Biochemist: Which surface of the target, a bacterial cupin, does this nanobody cover?

Target: MIEKYNIFDEIPIDKNQEIFFEIFKNEKIKIEKIVSNGQKSPENFWYEQEKSEYILLLEGFAILQFEDFEVELKKGDCLNIKAFQKHRVKFTSLDEPTIWFAVFY

Starting nanobody: QVQLQESGGGLVQPGGSLRLSCIASGRTSSIKTMGWFRQVPGKERTFVSGILWKIGITYYVNSVKGRFTISRDRAKNTVYLQMNSLKPEDTAVYYCAASLVNEEGYYWGQGTQVTVSS

The predicted pose of the binder on its target:
Amino acid sequence: MIEKYNIFDEIPIDKNQEIFFEIFKNEKIKIEKIVSNGQKSPENFWYEQEKSEYILLLEGFAILQFEDFEVELKKGDCLNIKAFQKHRVKFTSLDEPTIWFAVFY
Amino acid sequence: QVQLQESGGGLVQPGGSLRLSCIASGRTSSIKTMGWFRQVPGKERTFVSGILWKIGITYYVNSVKGRFTISRDRAKNTVYLQMNSLKPEDTAVYYCAASLVNEEGYYWGQGTQVTVSS
């Protein structure tokens, strides 16, 4: 049976923490939906992860910080973060939810 | 109407594990989501983890991601929360929650106490 899911479906949960949805996972890839409501990486925290990550911003606004540069993301922007490339979330919008679609491969 | 019954709470040491269960009865065919909230005395009940009942998509707050795993058995109308690497700050009453299609709000269980201390 095919079950569809609308990525914009809301779940009435408080906004105090980011919510991580495991949309799909197998031995080769993981797909996450992430909802941020102004949360950002803790000071001096850097992601440095074994899998590459393809990101699409579906809603909101964010700033990703890399070692030597920053990238602003708005609705429709996508980018690829290579395995072990250090990055962190510097900012996510306080005015609206920021919805990320991430494929880890 | 849905009735929820939790079990599996208890006292564990930091770093330990517990598995919570919640059995749903009543109008279970209308269940949209099931999940877990927790409450520390004097504070508001806060979300922990949930699952979209039919499709099986799981979701978590950041503070438990990677440590807690939610799962379901649709045949038994049961949701489980596997809690690993428990920390003192996980100490709370854990409430099973269910939402139904075309209804607002949650149905709640009675709660089960989880205590993490040395």

Structural biologist: It covers an exposed strand, the target's Ile19 to Ile23, and nearby N-terminal loops that mix hydrophobic and acidic residues. Numbering runs sequentially along each chain, not by an antibody scheme. All structures and outcomes here are computed predictions, not measurements.

Biochemist: The first round is L52F. The binder's Leu52, in CDR2, rests against the target's Tyr5. What happens?

Structural biologist: It scores level with the starting design, which remains the baseline. The ring adds the target's Ile11 and Phe21, but the binder's framework loses contacts with Gln17, Glu18 and Ile19, perhaps cancelling the gain.

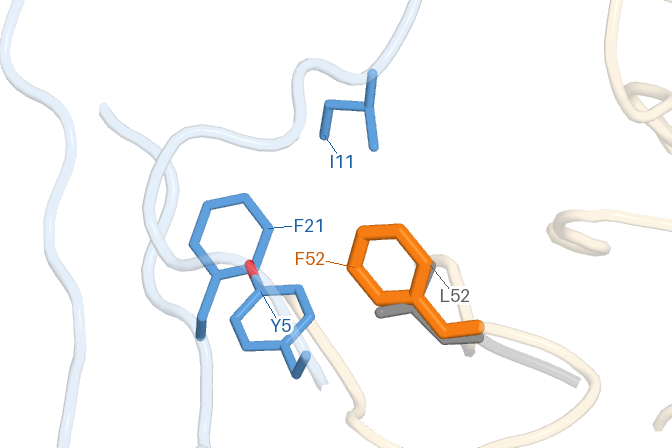
L52F with the target's Tyr5, Ile11 and Phe21, showing the old side chain in gray, the new in orange and target residues in blue. Each close-up shows one of several predicted models, with close polar atoms joined by dashes; only those that persist from model to model count as bonds in the text.

Biochemist: And I57F? This CDR2 isoleucine lies against the target's Tyr5, Phe21 and Ile23.

Structural biologist: That scores below the baseline. Phenylalanine loses Phe21, so a flat ring may fit less well here.

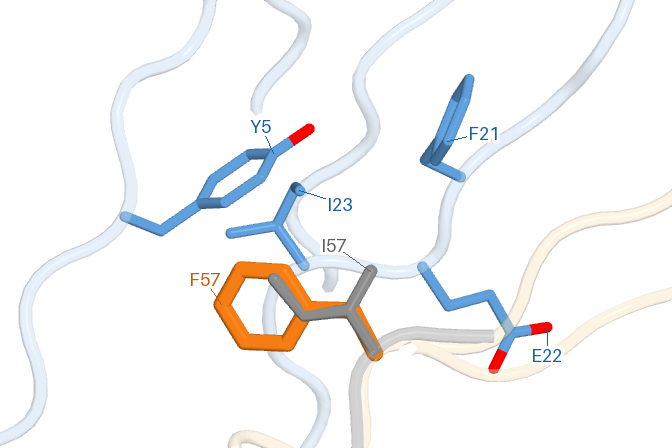
I57F with the target's Tyr5, Phe21, Glu22 and Ile23.

Biochemist: What about L52Y, again replacing the leucine that touches the target's Tyr5?

Structural biologist: It scores above the baseline and takes its place. Tyr52 contacts the target's Tyr5, Asp9, Ile11 and Phe21 and hydrogen bonds to Asp9, which also gains a salt bridge from the binder's Lys32. The framework losses match those with phenylalanine, so the hydroxyl probably makes the difference.

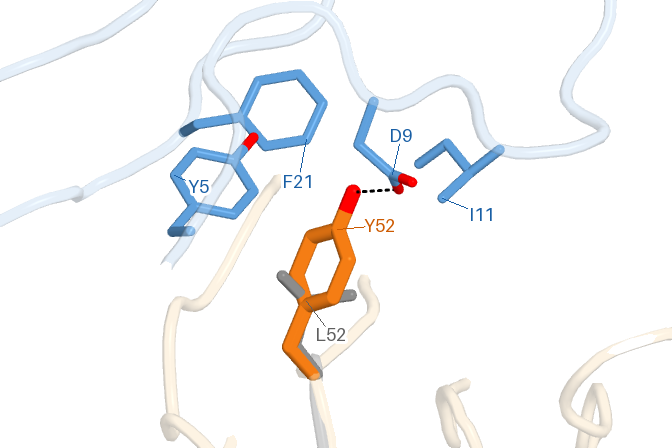
L52Y with the target's Tyr5, Asp9, Ile11 and Phe21.

Biochemist: With Tyr52 in place, how does I55R fare? Ile55, in CDR2, sits against the target's Glu3 and Tyr5.

Structural biologist: It falls far below the baseline. Arginine keeps Tyr5, hydrogen bonds to the target's Lys4 backbone and pairs with Asp9. However, the binder's Lys32 and Tyr52 lose their bonds to Asp9, and Ile57 loses Phe21. The new salt bridge seems to displace a better arrangement.

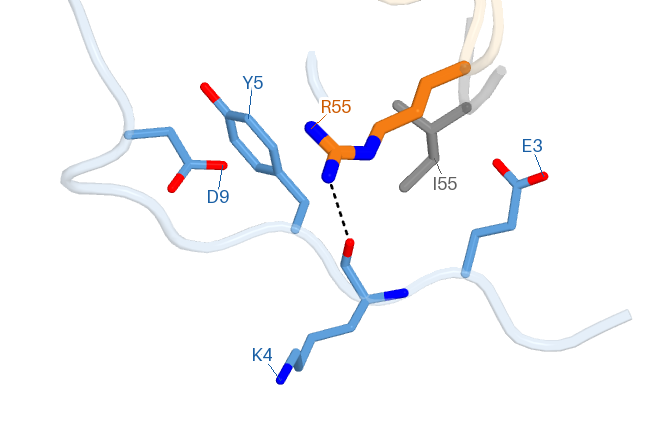
I55R with the target's Glu3, Lys4, Tyr5 and Asp9.

Biochemist: Next door, Lys54 only grazes the target's Glu3. What does K54R do?

Structural biologist: It scores about the same, so lysine stays. Arginine forms a salt bridge with Glu3, but such pairs may be worth little at an interface's edge, where water competes.

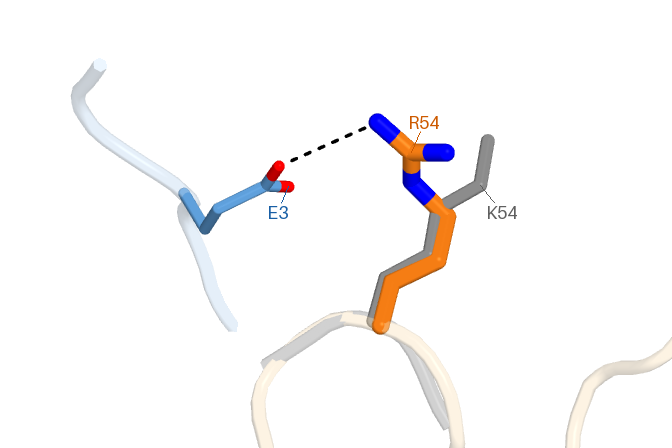
K54R with the target's Glu3.

Biochemist: And I55A, shortening the side chain that meets the target's Glu3 and Tyr5?

Structural biologist: There is no real change. Alanine loses Tyr5 and only brushes Glu3, suggesting that this packing contributes little.

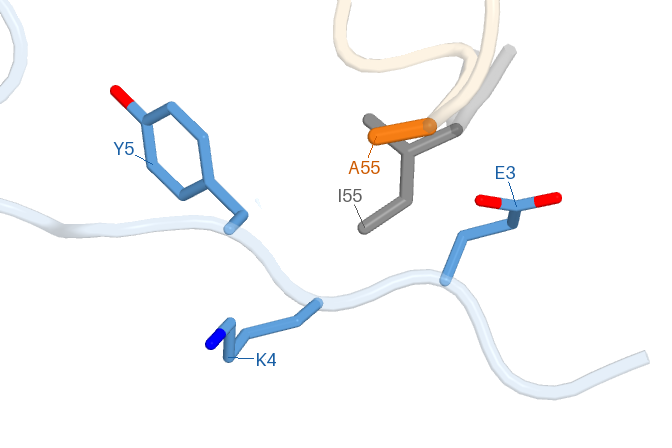
I55A with the target's Glu3, Lys4 and Tyr5.

Biochemist: I57F returns, now alongside Tyr52. Ile57 still touches the target's Tyr5, Phe21 and Ile23.

Structural biologist: This time it scores level, and isoleucine stays. Phe21 is lost again, as is the binder's Ile55 contact with Tyr5, but new framework contacts with the target's Asp14, Gln17 and Ile19 may compensate.

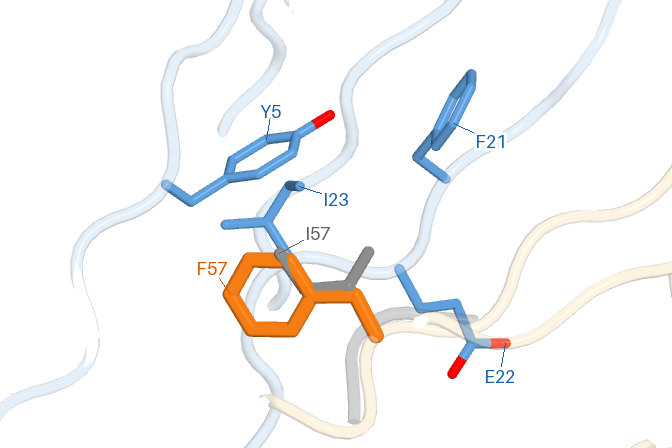
I57F with the target's Tyr5, Phe21, Glu22 and Ile23.

Biochemist: How about I55L, swapping the isoleucine on the target's Glu3 and Tyr5 for its isomer?

Structural biologist: It ties with the baseline and is not kept. Leucine holds both contacts and adds Lys4, again suggesting that packing here matters little.

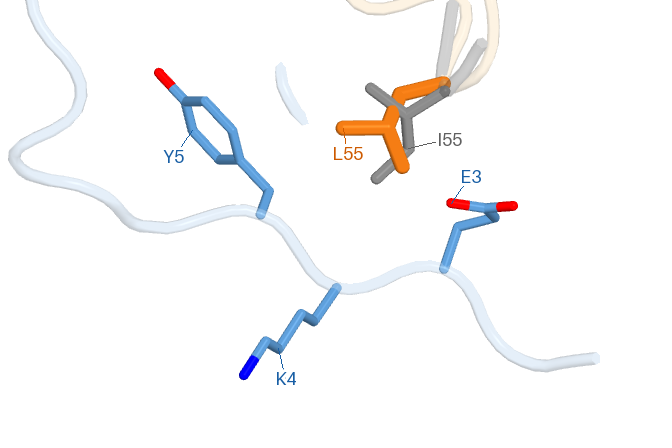
I55L with the target's Glu3, Lys4 and Tyr5.

Biochemist: In CDR3, Tyr106 leans on the target's Pro12 and hydrogen bonds to its backbone. What comes of Y106R?

Structural biologist: It scores above the baseline and is carried forward. Arginine gives up the packing but keeps the hydrogen bond. In the binder's framework, Thr46 now touches the target's Asp14, while Phe47 and Asn62 gain backbone hydrogen bonds with Asp14 and Gln17. Positive charge may suit this acidic loop, although Arg106 forms no salt bridge.

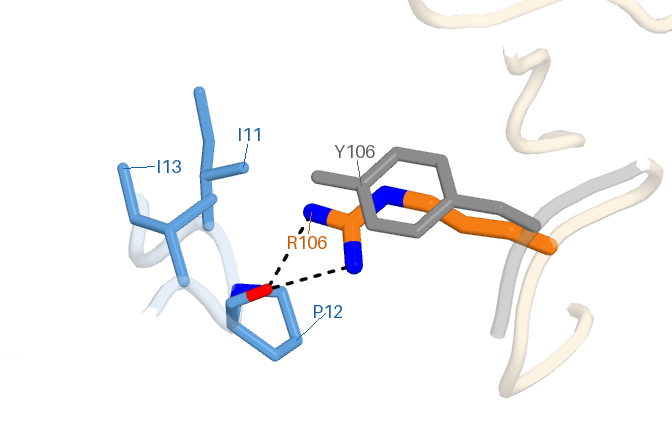
Y106R with the target's Ile11, Pro12 and Ile13.

Biochemist: Then Y59N. Tyr59, in CDR2, lies across the target's Ile11, Ile19 and Phe21.

Structural biologist: The design drops far below the new baseline. Asparagine misses Ile11, and the binder's Lys32 salt bridge and Asp14 contacts disappear. A small polar group probably covers this hydrophobic patch poorly.

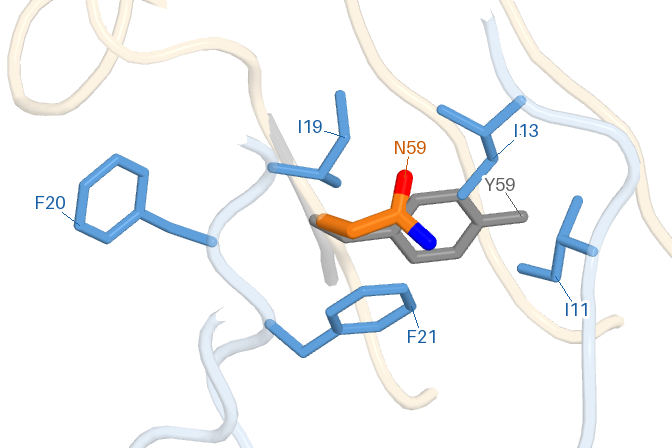
Y59N with the target's Ile11, Ile13, Ile19, Phe20 and Phe21.

Biochemist: What if I57V trims the residue touching the target's Tyr5, Phe21 and Ile23?

Structural biologist: It scores below the baseline. Valine no longer reaches Tyr5, and framework contacts with the target's Asp14 and Gln17 thin out. Of the residues tried, only isoleucine seems shaped to meet all three partners.

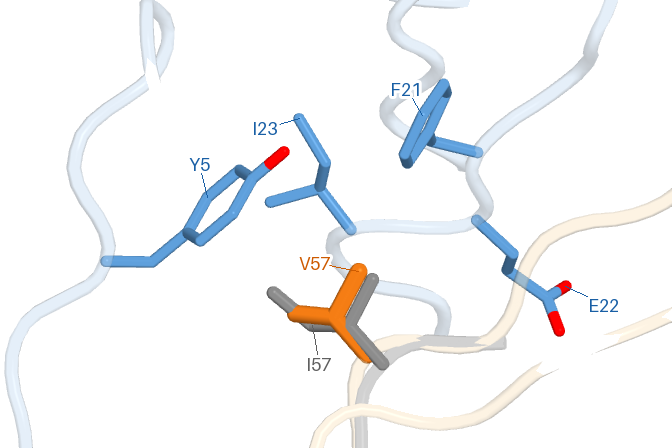
I57V with the target's Tyr5, Phe21, Glu22 and Ile23.

Biochemist: And T58V? Thr58, in CDR2, pairs backbone to backbone with the target's Glu22.

Structural biologist: The result is level, so threonine stays. The backbone bond survives, as expected for a similarly shaped residue. Valine adds packing against Glu22 and the binder's Tyr60 against Phe20, while its Lys65 leaves the target's Phe20, Lys30 and Glu32, apparently an even trade.

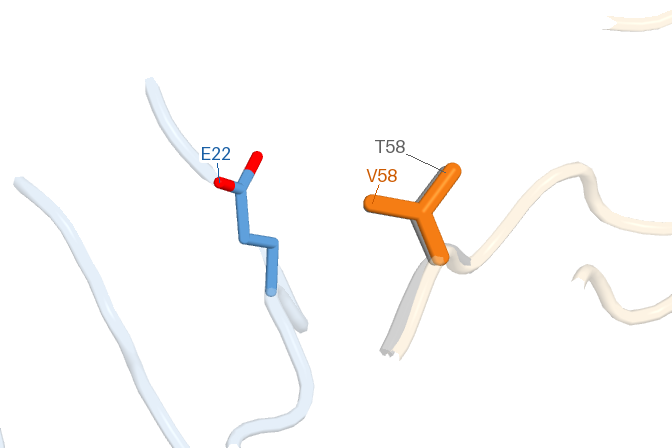
T58V with the target's Glu22.

Biochemist: Y52L restores the original leucine. Tyr52 touches the target's Tyr5, Ile11 and Phe21 and bonds to Asp9.

Structural biologist: That scores far below the baseline. Leucine keeps only Tyr5, and the binder's Lys32 salt bridge and Asp14 contacts go too. Tyrosine appears to support contacts beyond its own.

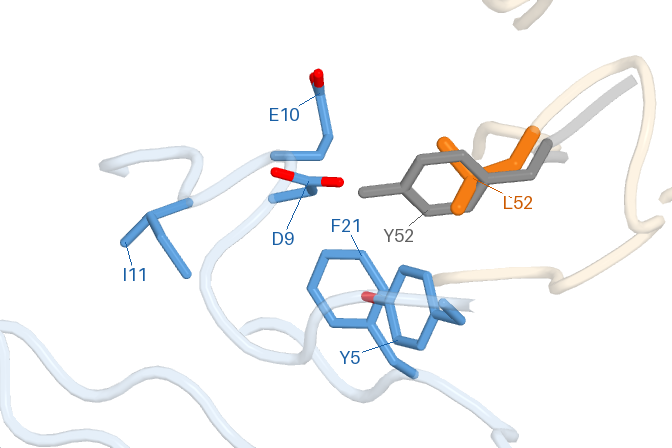
Y52L with the target's Tyr5, Asp9, Glu10, Ile11 and Phe21.

Biochemist: In CDR1, Thr33 hardly reaches the target's Ile11. How does T33D do?

Structural biologist: It lands below the baseline. Aspartate makes no lasting contact, and framework contacts with the target's Asp14 and Gln17 are lost. Repulsion from the acidic loop is a possible cause.

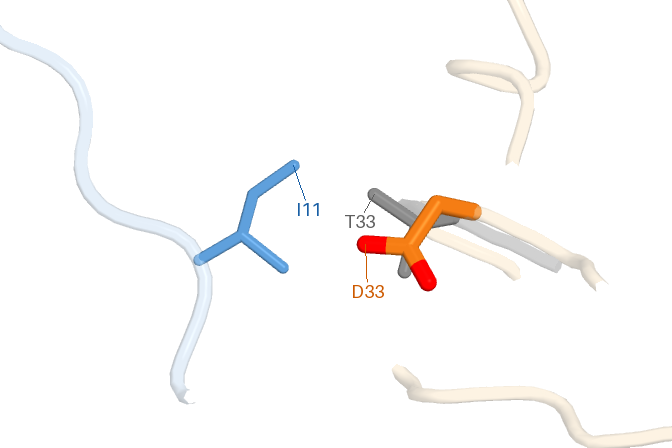
T33D with the target's Ile11.

Biochemist: What about Y59H, putting a different ring against the target's Ile11, Ile19 and Phe21?

Structural biologist: It scores far below the baseline. All three contacts persist, so they alone don't explain the drop. Like asparagine, histidine may be too small and polar for this patch.

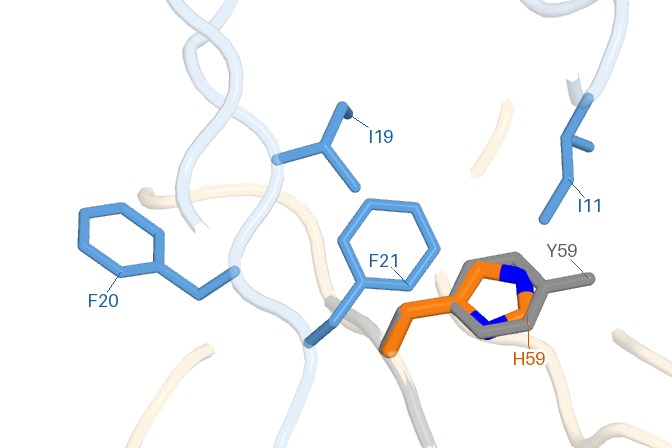
Y59H with the target's Ile11, Ile19, Phe20 and Phe21.

Biochemist: And I55H, at the isoleucine beside the target's Glu3 and Tyr5?

Structural biologist: This one scores below the baseline. Histidine keeps both neighbours, yet distant framework contacts with the target's Asp14 and Gln17 go. The cause is unclear, though the position seems to tolerate aliphatic residues better than bulky polar ones.

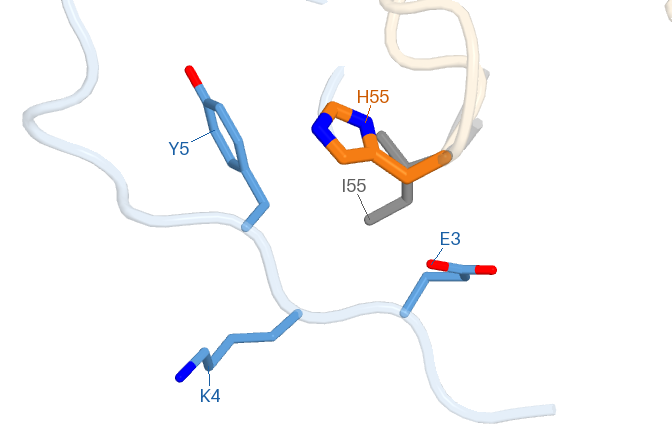
I55H with the target's Glu3, Lys4 and Tyr5.

Biochemist: Y52W enlarges the ring that meets the target's Tyr5, Asp9, Ile11 and Phe21. Where does that land?

Structural biologist: Far below the baseline. Tryptophan loses Phe21 and the hydrogen bond to Asp9, and the binder's Lys32 salt bridge and some framework contacts vanish. The site probably needs tyrosine's size and hydroxyl together.

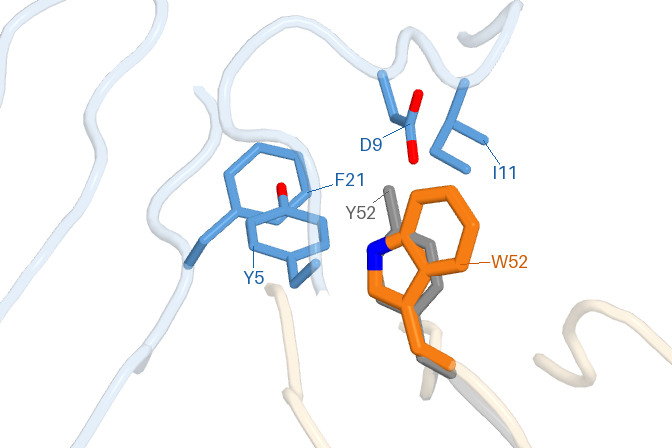
Y52W with the target's Tyr5, Asp9, Ile11 and Phe21.

Biochemist: Which design comes out best?

Structural biologist: The one carrying L52Y+Y106R. It scores far above the start, and its interface is predicted with confidence.

Final nanobody: QVQLQESGGGLVQPGGSLRLSCIASGRTSSIKTMGWFRQVPGKERTFVSGIYWKIGITYYVNSVKGRFTISRDRAKNTVYLQMNSLKPEDTAVYYCAASLVNEEGRYWGQGTQVTVSS

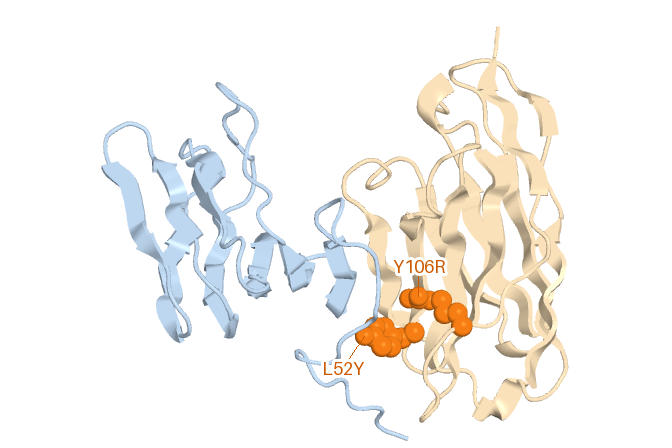
The final complex, with the target pale blue, the binder pale orange and the side chains that differ from the start as orange spheres.

Biochemist: So what does this target want from a binder?

Structural biologist: The predictions favor a CDR2 that covers the target's Tyr5, Ile11, Ile19, Phe21 and Ile23, using tyrosines at binder positions 52 and 59 and isoleucine at 57. Tyr52 and Lys32 together hold the target's Asp9, and arginine is preferred to tyrosine at 106, beside Pro12. The binder's Thr58, Tyr60 and Asn62 pair with the target's backbone along the exposed strand, while Phe47 covers Ile13 and Ile19.

Binder positions 54 and 58 accept the conservative replacements tried, and 55 accepts alanine or leucine. The predictions argue against leucine or tryptophan at 52, smaller polar residues at 59, valine at 57 and aspartate at 33, and phenylalanine at 57 is neutral at best. They also disfavor histidine at 55 and especially arginine there, which appears to compete for the target's Asp9.